Q: The target is a DUF7662 domain-containing protein from a Dehalococcoidia bacterium, and the design is a 63-residue minibinder.

Target sequence: MEINCLVCGKAIEIPQFIDTDNYDGQINCPACKSLLQVRLFGSKLRRYEVVERGAVAAESNPGQVVGGEIDVESIARYNPLRDYLATYRAAQLNMTFEHIEHIIEAKLETAAYTFKSWWENDRENPQAIAWLEAGWEVEDVDMQRRGVVFKRAKTRQPHS

Starting design: QSLPEILKGMEWITFNALPQHRPLFRRMRAEVENNPGLSPAERQRAFERALELFLEYQRRLRQ

This is the structural model for those sequences.
């Protein structure tokens, strides 16, 4: 299915994996980078409006701001886990996914249950910021038993 | 779906994701692209999970 961008008039392809019988979401125009609100129902465009006009320099700085795409609310979701780990004094802590959900008072994302890579110690991941800032690292994750092993991170600086 | 079609779909998901979610979807795509141990069925499930997560994030925007 194709729609014409309301800002620049260029065609935007809606891929077949999007259910055109019932879709409500935002899409970006690949030409002008405008953000568009799209409601599809019965394979018809029922709502179509500009959310934000594309301004490449104002909306993104490709290659200049890699870590700046993580929003504060995504990080803040995991603050209770950070705070829990910061007060825990053992060298190792085994937690279930369900225990983590209790601590953050929310369900973990589907990706946490699906991909081992969600648990990587990468500061580009908002969840990883929580345990890394608390001084912990994921040592192991068992996707079948839904458990994670945290170990204290070794510091490289004696007065940190 | 073939591997190229899956990766193209994951690319579309990343491009249309909120900026704060793009690193996650890039990682999910890289795990499919760079893991020859995945079966065709496992690659398809990885794409479906990425799509499911993308659609959930889009739904939350309306709330």

How does the binder sit on the target?

A: Every structure and outcome here is a prediction, with no binding measurement behind it. In the binder's first helix, Trp12 lies against a hydrophobic patch formed by target Pro15, Phe17, Ile18 and Ile27. Its second helix meets target Phe115 and Ser117 and the acidic Glu120 and Asp122. Its third helix reaches target Phe17, Phe115 and the strand from Tyr23 to Gln26.

Q: Should the variant with tryptophan in place of the binder's Phe54 bind worse than the starting design?

A: Yes, it is predicted to bind worse. Phe54, in the third helix, only grazes target Tyr23, and with tryptophan the binder cannot be placed reliably. The larger ring may not fit there. The starting design stays.

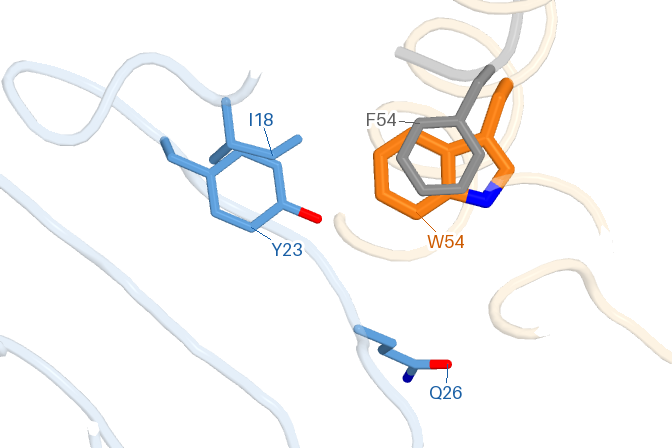
Tryptophan (orange) in place of Phe54 (gray), with target Ile18, Tyr23 and Gln26 in blue. Throughout, dashed lines are the polar contacts of just the one model drawn; the text follows the consensus of the predictions, so the two can differ.

Q: Is valine in place of Thr14 expected to increase affinity?

A: Yes, a large increase is expected. Neither residue keeps a contact with the target from this first-helix position. Elsewhere, binder Met10 now meets target Phe115, and binder Gln20 and His21 engage target Asp71, while Ile13 and Leu61 of the binder lose contacts. Valine replaces a hydroxyl with a methyl, which may help the binder's own packing, though the contacts do not establish that. This becomes the best design so far.

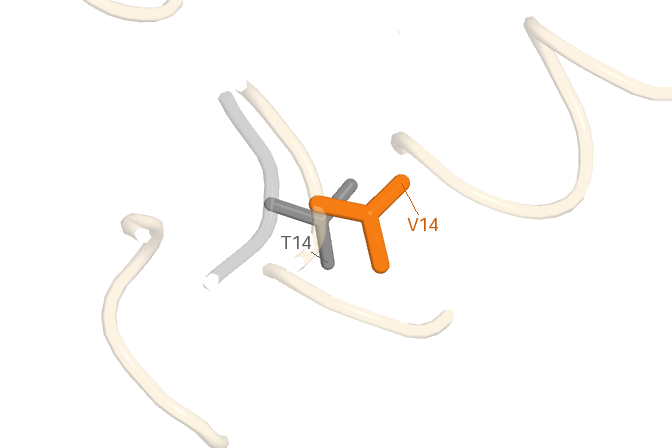
Valine in place of Thr14, with no target residue near enough to draw.

Q: With Val14 present, is tryptophan in place of Phe54 going to make binding worse?

A: Yes, far worse, by prediction. Phe54 still only brushes target Tyr23, and tryptophan again leaves the binder's placement uncertain. A light contact need not mean spare room for a bigger side chain.

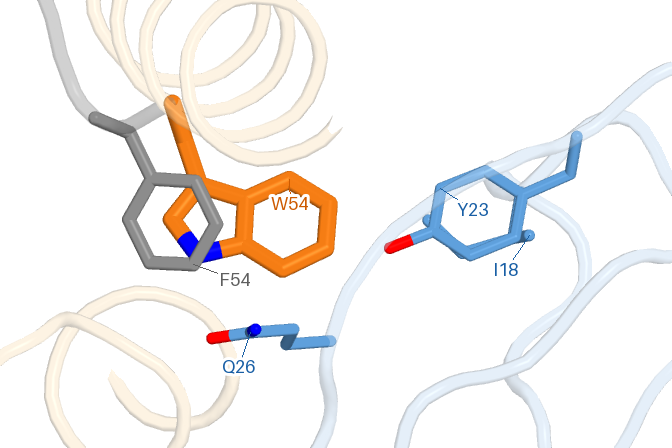
Tryptophan in place of Phe54, near target Ile18, Tyr23 and Gln26.

Q: Is the variant with methionine in place of Glu31 predicted to bind more strongly?

A: No, it is predicted to bind much more weakly. Glu31, in the second helix, rests against target Phe115 and Lys116 and hydrogen-bonds to Ser117 and the backbone of Lys116 and Ser117. Methionine has similar reach but no carboxylate to accept those bonds, which probably explains why no dependable complex emerges.

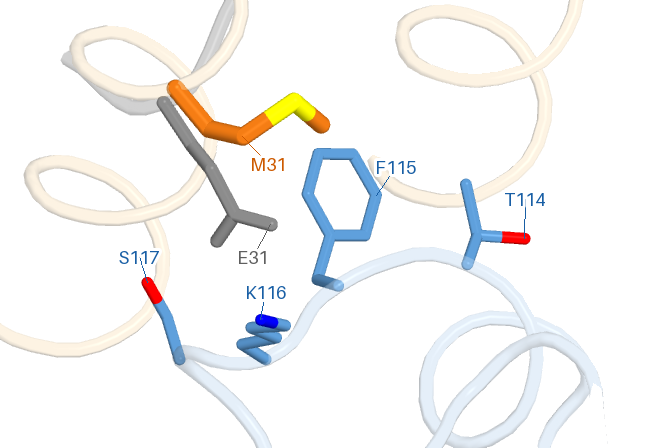
Methionine in place of Glu31, superimposed beside target Thr114, Phe115, Lys116 and Ser117.

Q: Should glycine in place of Glu31 give worse binding than the best design so far?

A: Yes, the modelled binding is far worse. Glycine has no side chain to reach target Lys116 or Ser117, and it tends to loosen helices. The binder shifts, and its Met10, Gln20 and His21 lose the contacts that came with Val14.

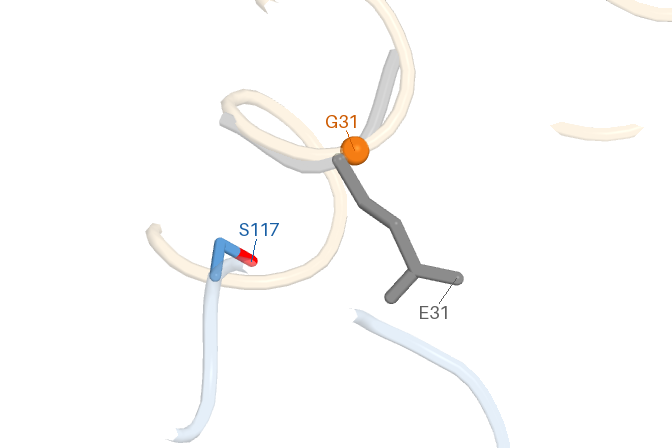
Glycine in place of Glu31, with the designs superimposed near target Ser117.

Q: Is histidine in place of Arg27 expected to raise affinity?

A: No, a large decrease is expected. From the second helix, Arg27 forms salt bridges with target Glu120 and Asp122 and a hydrogen bond to Asn125. With histidine, no clear binding arrangement is found. Being shorter and mostly neutral, it is probably a poor partner for this acidic loop.

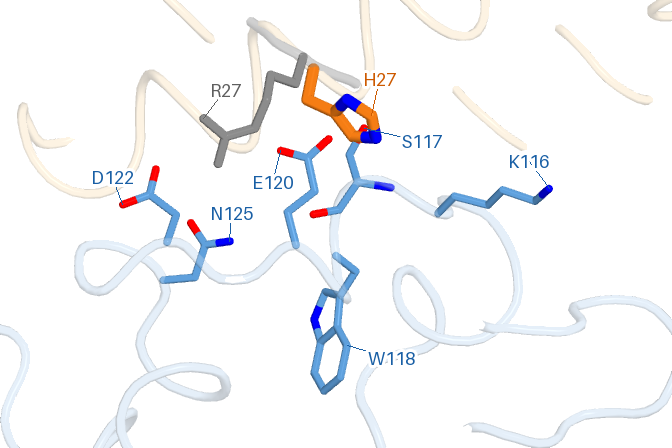
Histidine in place of Arg27, superimposed near target Glu120, Asp122 and Asn125.

Q: Is the variant with histidine in place of Arg60 going to bind worse?

A: Yes, it is computed to bind far worse. Arg60, late in the third helix, lies against target Glu73 and Ser74, hydrogen-bonds to that serine and forms a salt bridge with target Glu109. The histidine variant has no reliable placement. Arginine's reach and charge seem to outweigh any repulsion from nearby target Arg77.

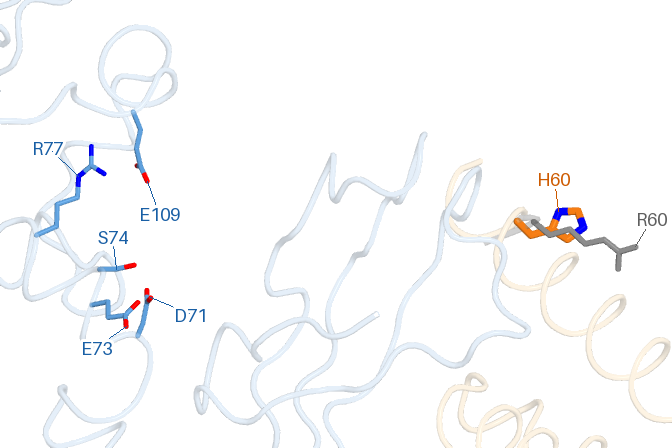
Histidine in place of Arg60, with target Glu73, Ser74, Arg77 and Glu109.

Q: Is arginine in place of Glu31 predicted to strengthen binding?

A: No, predicted binding is much weaker, and where the binder would sit is unclear. Arginine donates hydrogen bonds where glutamate accepted them around target Ser117, and it brings positive charge toward target Lys116. Taken with methionine and glycine, this suggests that the site needs the carboxylate.

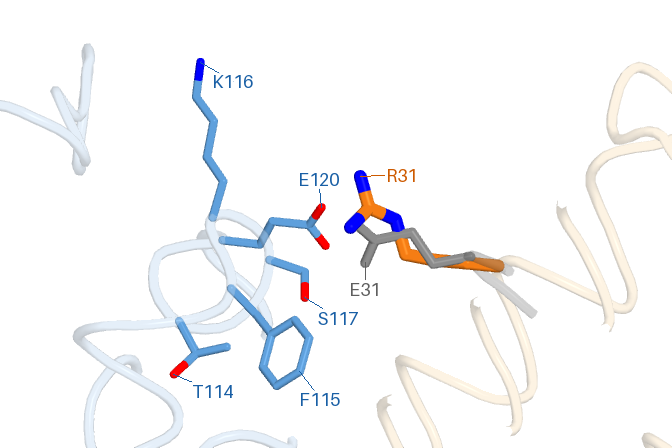
Arginine in place of Glu31, beside target Phe115, Lys116 and Ser117.

Q: Should the variant with proline in place of Leu18 bind worse than the best design so far?

A: No, it is predicted to bind better. Leu18, in the loop after the first helix, only skims target Val66 and Glu69, and proline makes no lasting contact. New contacts join binder His21 to target Pro126, binder Gln58 to target Gln26 and, by a salt bridge, binder Arg59 to target Glu73. Losses include the backbone hydrogen bond from binder Phe15 to target Asn28. Proline may stiffen the loop in a way that positions the helices well. The best design so far now carries Val14 and Pro18.

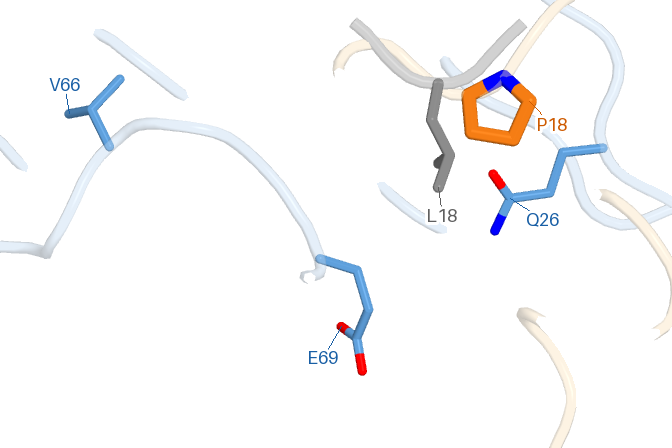
Proline in place of Leu18, with target Gln26, Val66 and Glu69.

Q: Is glutamate in place of Met28 expected to increase affinity?

A: No, a steep drop is expected. Met28, in the second helix, nestles against target Phe115 and Trp118. Glutamate keeps the phenylalanine contact and hydrogen-bonds to target Ser117, but it loses the tryptophan and the binder moves. Putting a charge against these aromatic rings probably adds to the cost.

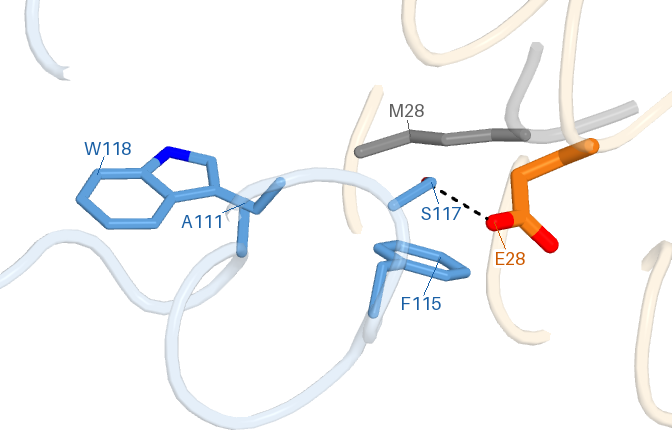
Glutamate in place of Met28, with target Phe115, Ser117 and Trp118.

Q: Is lysine in place of Tyr57 going to make binding worse?

A: Yes, the prediction is worse. This third-helix tyrosine lightly touches target Asp71, Ser74, Pro126 and Gln127, and lysine makes only glancing contact with target Glu109 and Pro126. Despite some gains elsewhere, binder Gln20 and His21 lose their hold on target Asp71. The ring may support those residues indirectly.

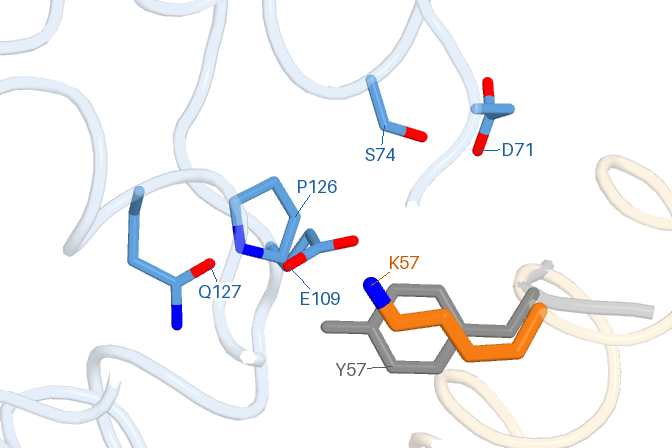
Lysine in place of Tyr57, near target Asp71, Glu109 and Pro126.

Q: Is the variant with valine in place of Ala50 predicted to bind more strongly?

A: No, predicted binding is comparable. Either residue sits against target Phe115 from the third helix, and contacts elsewhere are both gained and lost. There seems to be room for a slightly larger hydrophobic group but no advantage in it, so Ala50 stays.

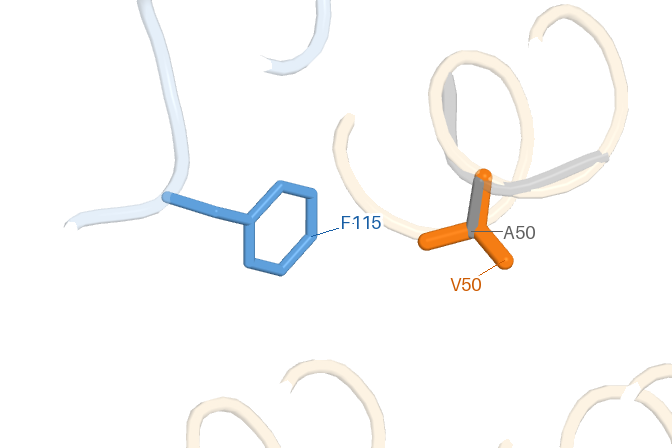
Valine in place of Ala50, beside target Phe115.

Q: Should histidine in place of Arg62 weaken binding relative to the best design so far?

A: No, it is modelled as about the same. Arg62, near the binder's end, forms a salt bridge with target Asp24 but lies close to the like charge of target Arg47. Histidine rests on target Gly25 and Gln26 instead. Reduced repulsion and new packing may offset the lost bridge. Arg62 is retained.

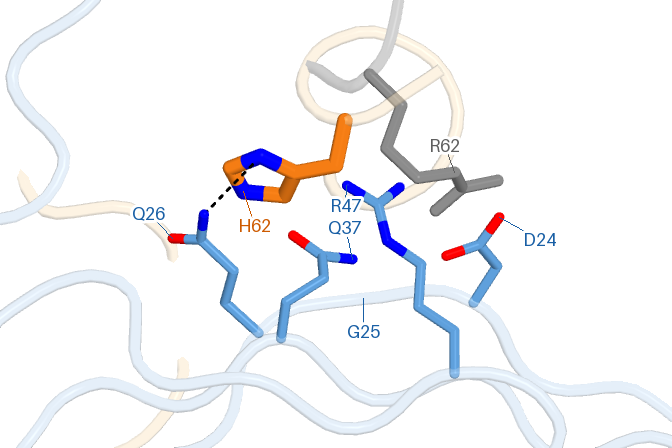
Histidine in place of Arg62, with target Asp24, Gly25, Gln26 and Arg47.

Q: Is proline in place of Leu24 expected to improve affinity?

A: No, a large decrease is expected. Leu24 lies against target Ser117, whereas proline loses that contact and the binder changes position. Unlike binder position 18, this one is within the second helix, where proline's ring and missing backbone amide hydrogen are likely to distort the structure.

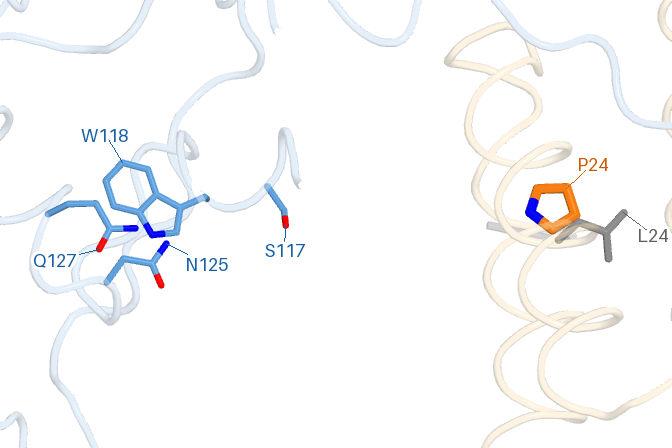
Proline in place of Leu24, near target Ser117, Trp118, Asn125 and Gln127.

Q: Is the variant with glutamate in place of Arg27 going to bind worse?

A: Yes, far worse in the prediction. The salt bridges to target Glu120 and Asp122 disappear, glutamate finds no stable partner, and the binder is displaced. Repulsion between acids is plausible. Together with the histidine variant, this points to a need for a long, positively charged side chain.

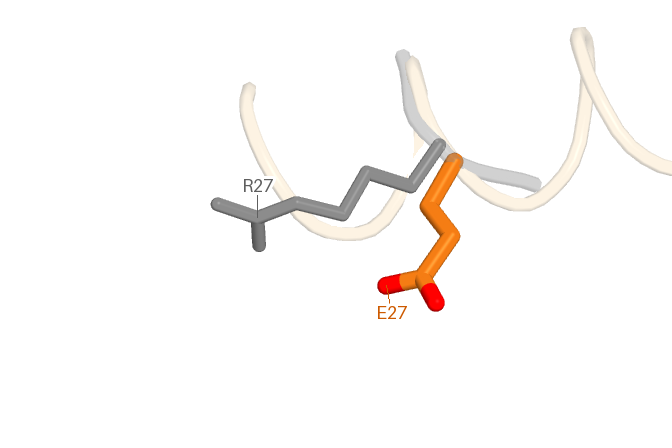
Glutamate in place of Arg27, with the designs superimposed and no target residue near enough to draw.

Q: Is alanine in place of Arg60 predicted to give stronger binding?

A: No, much weaker binding is predicted. Alanine keeps none of arginine's contacts with target Glu73, Ser74 and Glu109, and the binder settles differently. As with histidine, removing the charge beside target Arg77 apparently cannot make up for what is lost.

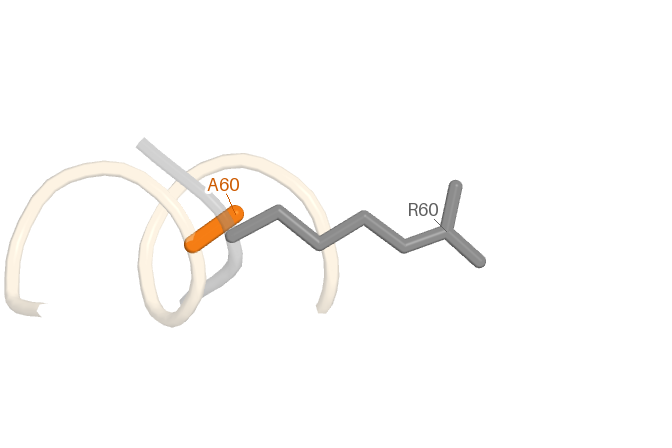
Alanine in place of Arg60, shown in overlay with no target residue close enough to include.

Q: Should the variant with histidine in place of Phe15 bind worse than the best design so far?

A: No, about the same binding is expected. Phe15, in the first helix, lies across target Asn28, Cys29, Pro30 and Lys33. Histidine gives up that packing, while its backbone hydrogen-bonds to target Asn28, and binder Gln63 meets target Glu73. These changes may roughly cancel, and the substitution is not carried forward.

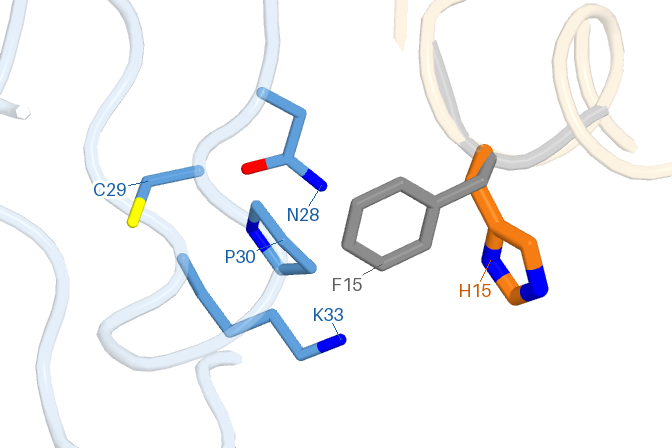
Histidine in place of Phe15, with target Asn28, Cys29, Pro30 and Lys33.

Q: Is leucine in place of Met28 expected to increase affinity?

A: No, affinity is expected to fall sharply. Leucine still touches target Phe115 but misses Trp118, and the binder shifts, losing its hydrogen bonds to target Asp71. Glutamate lost the same tryptophan contact. Hydrophobicity alone therefore seems insufficient, and methionine's longer, unbranched chain may be what reaches the tryptophan.

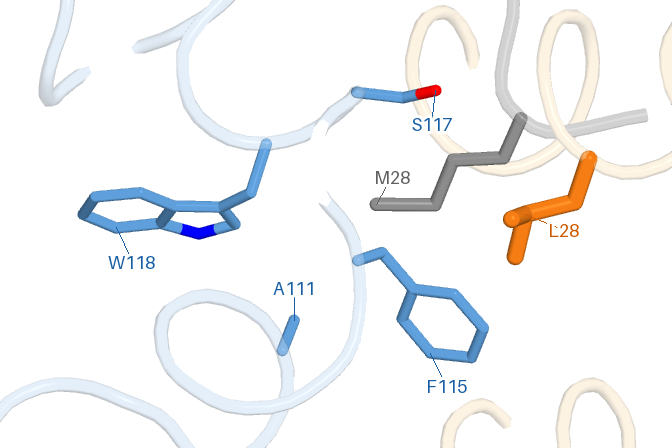
Leucine in place of Met28, with target Ala111, Phe115, Ser117 and Trp118.

Q: Is the variant with methionine in place of Gln58 going to bind worse?

A: No, it is computed to bind about equally. Both side chains lie along target Gly25 and Gln26 from the third helix. Methionine loses the hydrogen bond to the backbone of target Gln26, but binder Phe15 and Gln20 gain hydrogen bonds elsewhere, which may compensate. Gln58 stays.

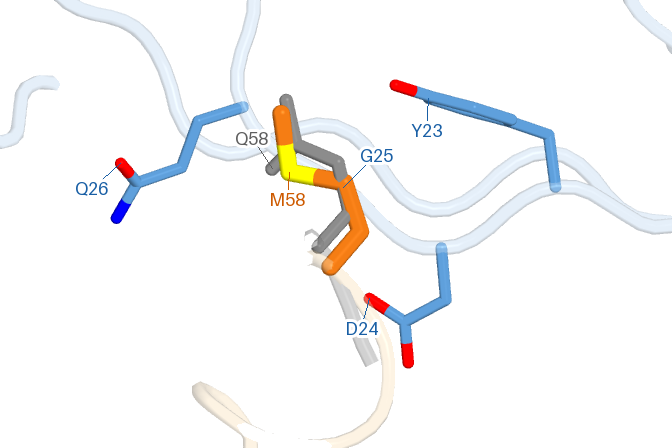
Methionine in place of Gln58, beside target Tyr23, Asp24, Gly25 and Gln26.

Q: Which design is best overall?

A: The one with valine in place of Thr14 and proline in place of Leu18. It is predicted to bind far better than the starting design, and its interface is modelled with confidence. Neither new residue holds a contact with the target, so both probably act through the binder's own shape.

Final design: QSLPEILKGMEWIVFNAPPQHRPLFRRMRAEVENNPGLSPAERQRAFERALELFLEYQRRLRQ

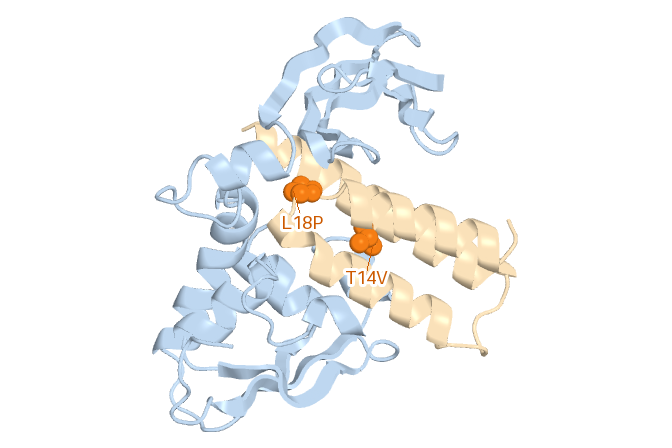
The whole final complex, with the target pale blue, the binder pale orange, and its Val14 and Pro18 side chains as orange spheres.

Q: What does this target want from a binder?

A: The predictions favor a second helix closely matched to the target: glutamate at binder position 31 to accept hydrogen bonds at target Lys116 and Ser117, arginine at 27 for target Glu120 and Asp122, and methionine at 28 against target Phe115 and Trp118. On the third helix, they favor arginine at 60 for target Ser74 and Glu109. Binder Trp12, Phe47 and Leu51 cover target Phe17, although no variant tests them. Behind the interface, valine is favored at binder position 14 and proline at 18.

Binder positions 15, 50, 58 and 62 each accept the substitution tried with little predicted change. The predictions argue against removing or reversing the binder's charges at 27, 31 and 60, and against leucine or glutamate at 28, tryptophan at 54, lysine at 57 and proline within the helix at 24.